# Design review: a minibinder against a spider SCAN box protein

The target was a SCAN box domain-containing protein from the spider Araneus ventricosus, and the sequence used may represent a single domain of it. The site was a mostly helical surface that included a short loop.

Target sequence: MLHLIQKYYPKVGDISLYLTLVERQAKRAKVPEELWVSYLVCLLPNNMVQLIAREPDELIKDYEQIKLILLKRYKFSAKMFRQMFIKHLKNADGTWNDFVYELRIYFQEWIKGLEVANYEQLCDLIITDQMKRRVPTEVKEHFIDE

Starting minibinder, 78 residues: SFEELLEEARPNVEIAYRVAKRQGLSVDEAIEMFVPILARVFVERYGLEDPAELGELGKRLKELFVEYDRELARRYDQ

In the starting model, the binder's first helix lay along the target from Glu34 and Leu35, past Ser38 and Val41, to Asn46, and also reached Asp57 and Ile60. Its second helix covered target Tyr39, Cys42 and Leu43 and extended to Leu2 and Gln6.

Each trial altered the best design so far, called the incumbent. All structures, and all judgments of whether a change raised, lowered or preserved binding, were computed rather than measured.

## The target's loop and the surrounding helices

Trial 1 made R45M in the binder's second helix, and the call was that predicted binding was sharply down. Arg45 had hydrogen-bonded to the backbone of target Leu43, just before the loop. Methionine's side chain cannot donate that bond, which may explain why the variant could not be placed reliably on the target.

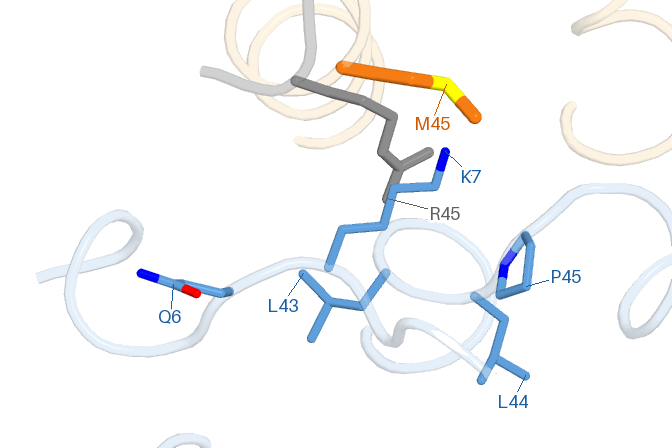
R45M near target Gln6, Leu43 and Leu44, with the old side chain in gray, the new one in orange and target residues in blue. Throughout, dashed lines are the polar contacts of just the one model drawn; a bond that most other predictions lack is treated as absent in the text.

Trial 2 combined A20V and R22K in the first helix, and modelled binding dropped steeply. The backbone of binder Ala20 had hydrogen-bonded to target Ser38, while binder Arg22 lay against target Asp57, close to the like-charged Lys61. No dependable complex emerged. Valine may have crowded a close approach, or lysine may have replaced arginine poorly; the trial could not separate the two.

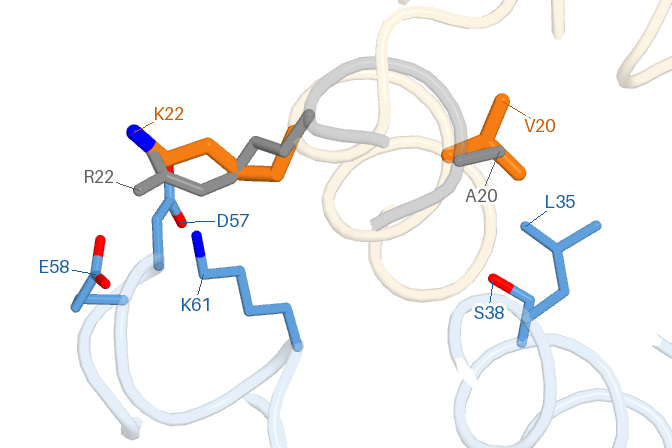
A20V and R22K with target Leu35, Ser38, Asp57 and Lys61.

Trial 3, carrying I37H and E44K in the second helix, was predicted to be a far weaker binder than the incumbent. Binder Ile37 had rested on target Tyr39, whereas binder Glu44 only grazed target Gln6. The variant's placement was uncertain. A polar histidine at a hydrophobic contact was a plausible cause, but the charge reversal could also have contributed.

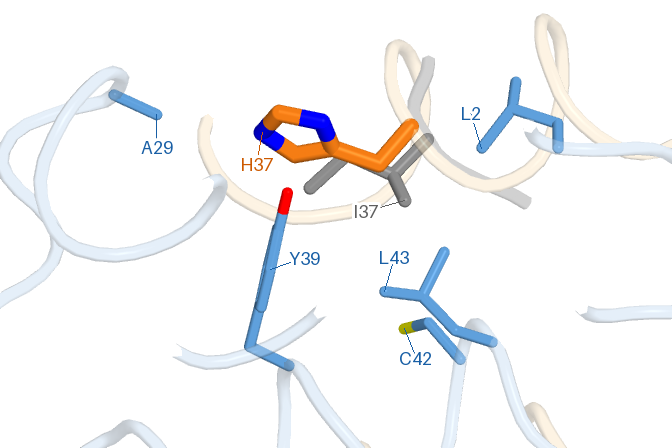
I37H among target Leu2, Tyr39, Cys42 and Leu43.

## The first helix near target Val49 and Gln50

For trial 4, P11V with Q23A in the first helix, the computed verdict was that binding was up. Binder Pro11 had only brushed target Asn46, Val49 and Gln50, while valine settled against Val49 and Gln50. Binder Ala23 kept the glutamine's contact with target Glu34 but gave up Leu35. Valine offers a nonpolar surface and restores the backbone NH that proline lacks, and alanine favors helices, so either change could have helped.

Elsewhere, binder Arg18 gained target Ile60, and binder Arg45 moved its hydrogen bond from the backbone of target Leu43 to that of Leu44. Bonds from binder Glu8 to target Asn46 and from binder Asn12 to target Leu44 disappeared. Both changes were carried forward.

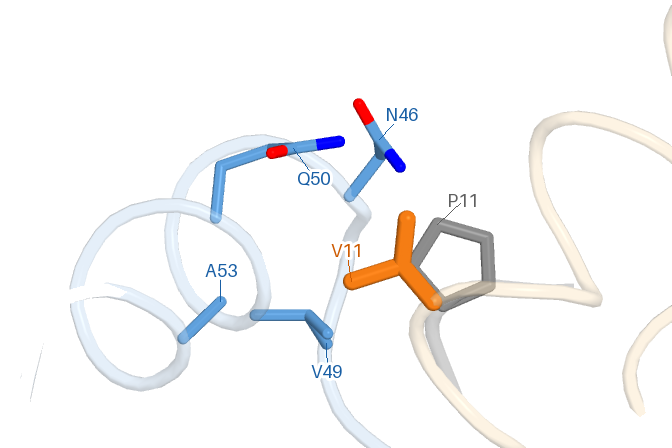
P11V beside target Asn46, Val49, Gln50 and Ala53.

Given I15L in trial 5, predicted binding stayed about level. On the first helix, Ile15 had contacted target Val41, Val49, Ile52 and Ala53, and leucine exchanged Val49 for Ile60, with some reshuffling of second-helix contacts. This hydrophobic patch apparently accepted either shape. The incumbent kept Ile15.

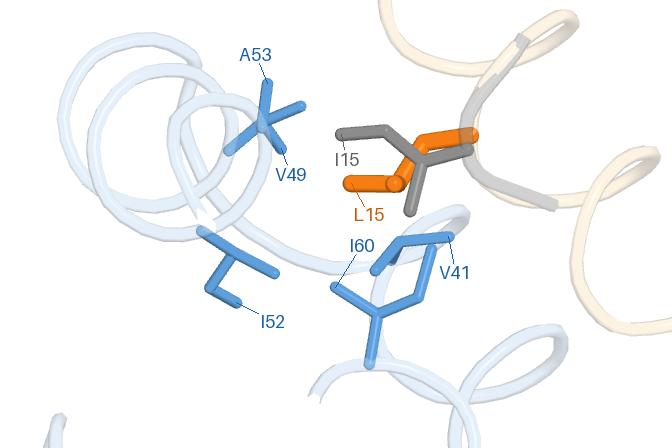
I15L with target Val41, Val49, Ile52, Ala53 and Ile60.

Trial 6, V11S, gave a weaker predicted binder than the incumbent. Serine formed a hydrogen bond to target Gln50 in place of valine's packing against Val49 and Gln50. That bond probably did not repay the lost nonpolar contact, and Val11 stayed.

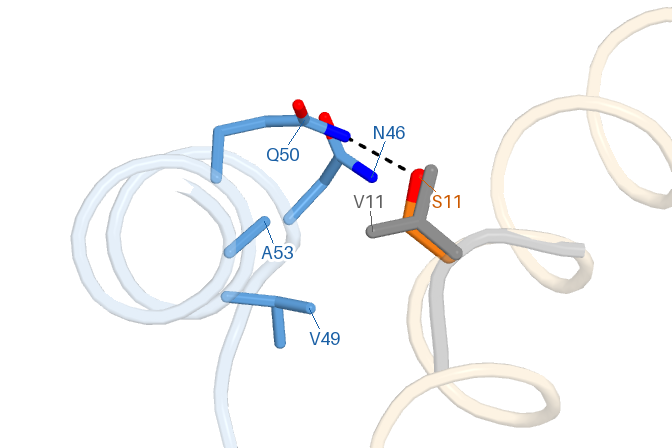
V11S facing target Asn46, Val49 and Gln50.

## Around target Cys42 and the edges of the site

Trial 7 paired L38E with E44L in the second helix, and the call was a large fall in expected binding. Binder Leu38 had covered target Cys42, while binder Glu44 lightly touched target Leu2, His3 and Gln6. No credible bound arrangement was found. Burying a carboxylate against the cysteine would probably be costly, although neither change was tested alone.

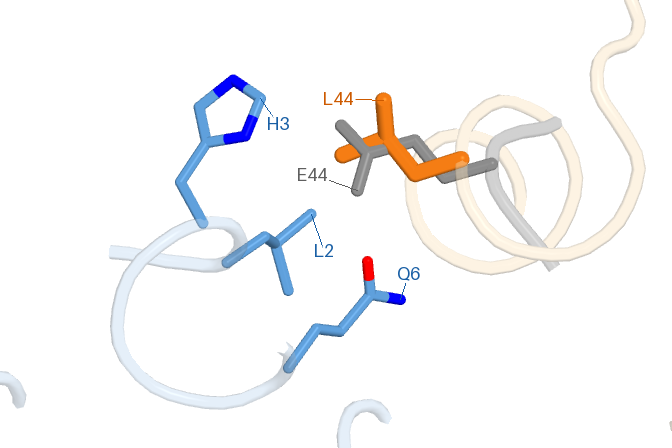
E44L near target Leu2, His3 and Gln6, with the variant superimposed on the earlier design's pose.

With A16S and I37Y in trial 8, modelled binding dropped heavily. On the binder's first helix, Ala16 had sat against target Ser38 and hydrogen-bonded to it through its own backbone. On the second, Ile37 had contacted target Tyr39 and Cys42. Added polarity at the former or aromatic bulk at the latter could have disrupted the fit, but the model was too uncertain to show new contacts.

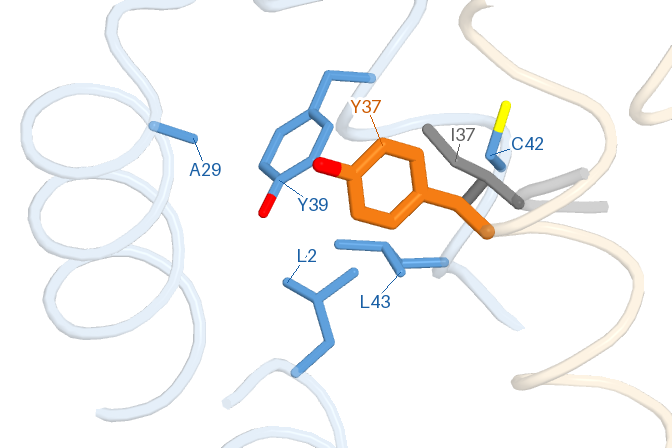
I37Y among target Leu2, Tyr39, Cys42 and Leu43.

Trial 9, E8D with E44T, was computed to bind about as well as the incumbent. Shortening binder Glu8 in the first helix reduced its contact with target Asn46 to a light touch. Binder Thr44 packed against target Lys7, where glutamate had made only glancing contacts nearby, and binder Arg45 regained its bond to the target's Leu43 backbone. These peripheral positions seemed tolerant, though opposing effects could have cancelled. Neither change was kept.

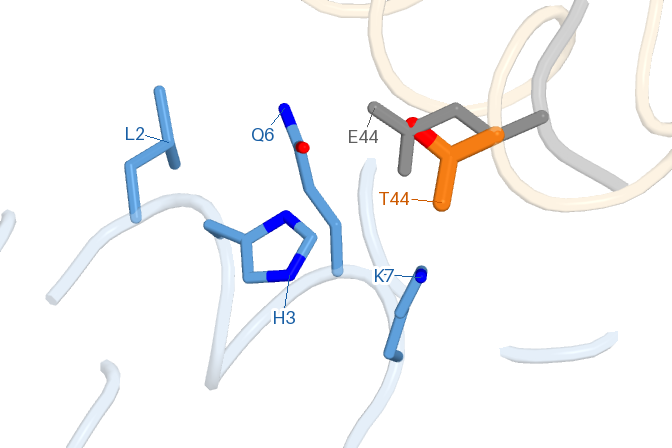
E44T beside target Leu2, His3, Gln6 and Lys7.

Trial 10 introduced M33E and R40Y in the second helix, and predicted binding was far down. Binder Met33 had lain against target Leu35, and binder Arg40 against target Leu2. The variant had no trustworthy docked position. Glutamate is a poor partner for leucine, and tyrosine lacks arginine's flexibility, so either change might have been responsible.

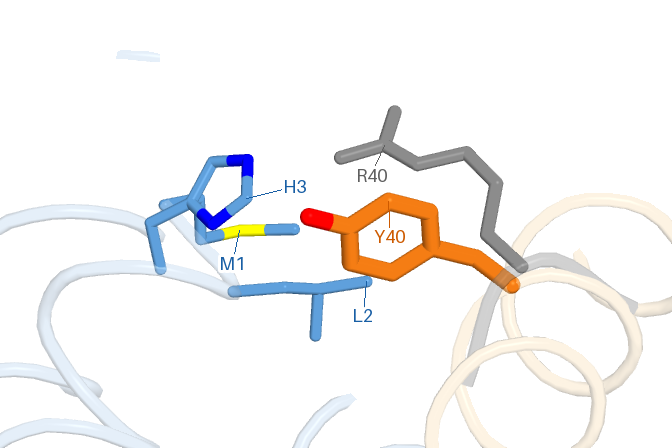
R40Y near target Met1, Leu2 and His3, with the variant overlaid on the earlier design's pose.

## The first helix along target Ser38 to Gln50

Given V11E in trial 11, computed binding fell sharply. Glutamate hydrogen-bonded to target Asn46 and Gln50 but gave up valine's packing on Val49 and Gln50. Binder Asn12, Ile15 and Arg18 also lost target Val49, Ile52 and Ile60, respectively, although binder Val19 gained target Ser38. As with serine, new hydrogen bonds apparently failed to offset lost packing, and a charge beside this nonpolar patch may have added to the cost.

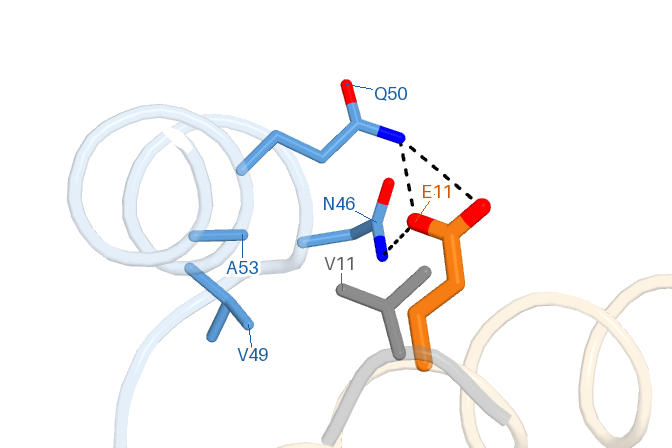
V11E with target Asn46, Val49, Gln50 and Ala53.

Trial 12, A16G, was modelled as a much weaker binder than the incumbent. Glycine retained the backbone hydrogen bond to target Ser38 but had no side chain to rest against it. Losing the methyl group probably left a gap, and glycine's flexibility may also have loosened the helix.

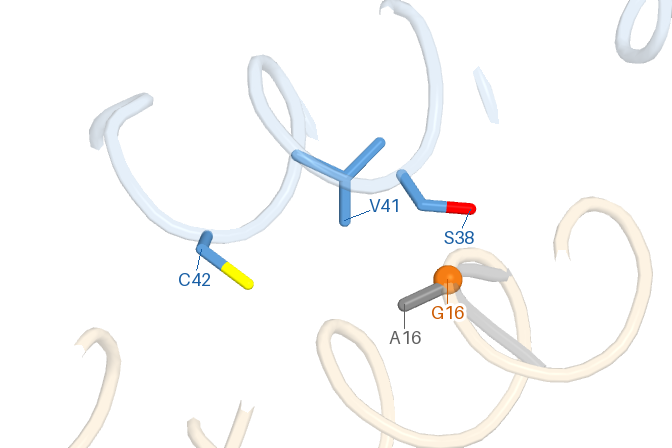
A16G opposite target Ser38, Val41 and Cys42.

For A16I in trial 13, the prediction was that binding was up. Isoleucine preserved the backbone bond and packing with target Ser38 and extended to Val41 and Cys42. Binder Ile15 gained target Ile60, and binder Ala23 and Phe34 gained target Leu35, while binder Ala20 lost its bond to target Ser38. Together with the glycine result, this suggested a nonpolar space that alanine had only partly filled. A16I joined the incumbent.

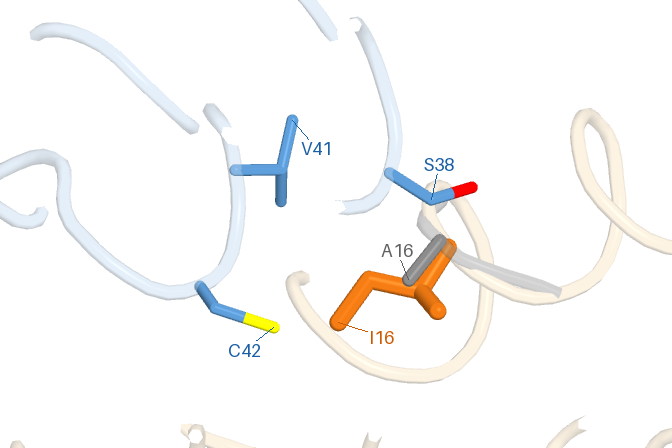
A16I opposite target Ser38, Val41 and Cys42.

## The faces of the first helix and the binder's loop

With K21R in trial 14, expected binding held roughly steady. Neither lysine nor arginine at this first-helix position made lasting contact with the target, so exchanging one positive side chain for another presumably altered little. Lys21 was retained.

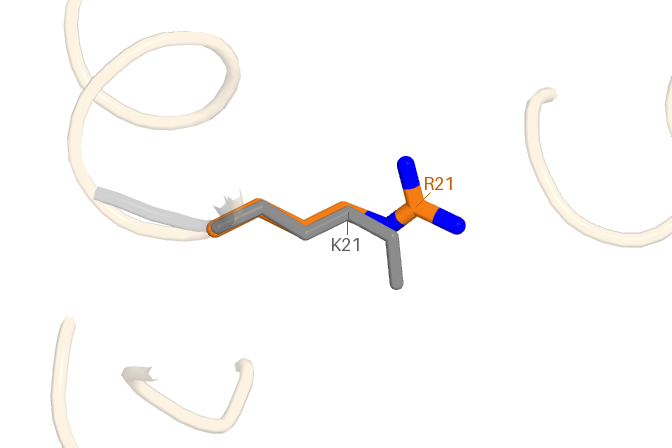
K21R on the binder, with no target residue near enough to be drawn.

Trial 15, N12R in the first helix, produced a stronger predicted binder than the incumbent. Asn12 had hydrogen-bonded to the backbone of target Val41 and packed against Val41 and Val49. Arginine kept these interactions and added a bond to the backbone of Leu44 in the target's loop. Its longer reach and additional donor groups probably accounted for the gain, which came even though binder Val11 lost target Val49 and Gln50, and binder Ile15 lost target Val49. N12R was carried forward.

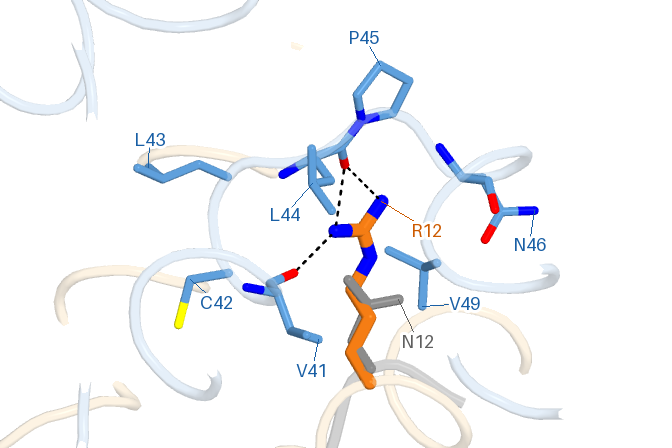
N12R beside target Val41, Cys42, Leu44, Asn46 and Val49.

Trial 16 made L25G in the loop between the binder's first two helices, and the call was that modelled binding was essentially flat. Glycine gave up leucine's contact with target Leu35. Binder Ala23 lost that partner too, while binder Phe34 picked it up, perhaps compensating. The incumbent kept Leu25.

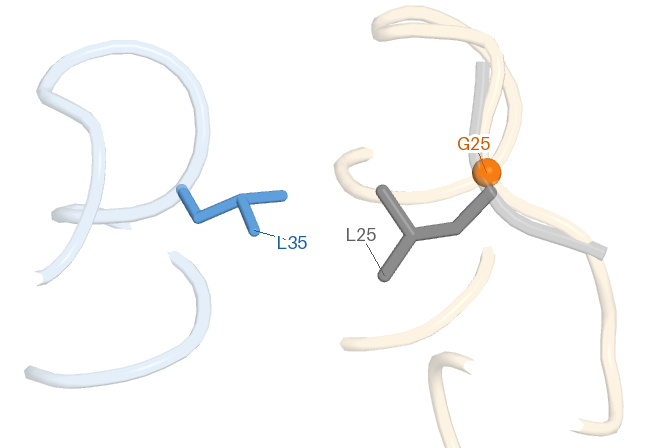
L25G next to target Leu35.

Given I15L and A20K in trial 17, predicted binding dropped. Binder Leu15 touched the same target residues as isoleucine had: Val41, Ile52 and Ala53. Binder Ala20 had skimmed target Leu35 and Ser38, and lysine skimmed only Ser38. Binder Ile16 lost its bond to target Ser38 and its packing on Cys42. That loss may have outweighed new backbone bonds from the binder's Arg12 to target Cys42 and from its Arg18 to target Ala53 and Glu55, as well as the separation of binder Arg22 from target Lys61. I15L had been neutral on an earlier incumbent, which pointed toward the lysine without proving it. Neither change was adopted.

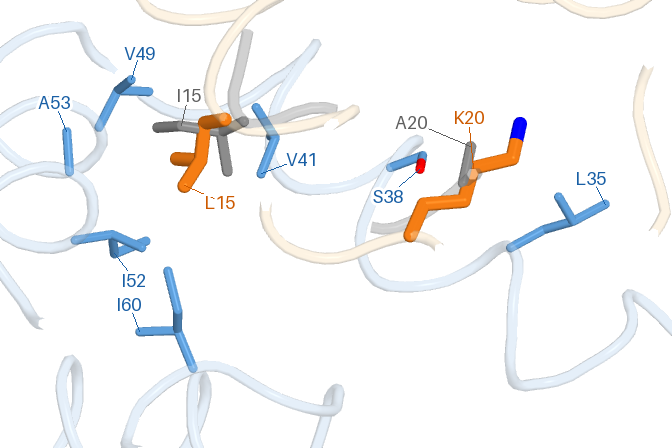
I15L and A20K with target Leu35, Ser38, Val41, Ile52 and Ala53.

## The interface as a whole

The best design was the one from trial 15, carrying P11V, N12R, A16I and Q23A. It was predicted to bind far better than the starting design, and its interface was modelled with confidence.

Final sequence: SFEELLEEARVRVEIIYRVAKRAGLSVDEAIEMFVPILARVFVERYGLEDPAELGELGKRLKELFVEYDRELARRYDQ

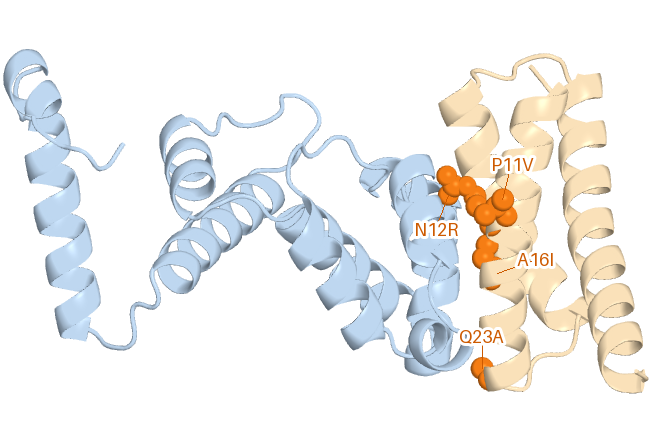
The whole final complex, with the target in pale blue, the binder in pale orange and side chains that differ from the start as orange spheres.

The predictions favored a nonpolar core over target Val41 and Cys42, bordered by arginines that reached the backbone around the target's loop. The clearest evidence came from single changes to the binder. Position 16 preferred isoleucine to alanine, and alanine to glycine. Arginine did better than asparagine at 12 and far better than methionine at 45. Position 15 accepted isoleucine or leucine. Position 11 preferred valine to serine or glutamate, although valine's direct packing was gone once Arg12 arrived.

The favored design also kept hydrophobic side chains at binder positions 19, 33, 34, 37 and 38, a small one at 20, and a salt bridge from binder Arg18 to target Asp57. Support for these was less direct, since 18, 19 and 34 were never varied and the others changed only in pairs. Binder positions 8, 21, 25 and 44 each tolerated a substitution with no clear predicted benefit.

The predictions argued against glycine at 16, against removing Arg45, and against trading nonpolar packing for hydrogen bonds at 11. More tentatively, they disfavored larger side chains at 20 and polar or charged ones on the second helix's hydrophobic face.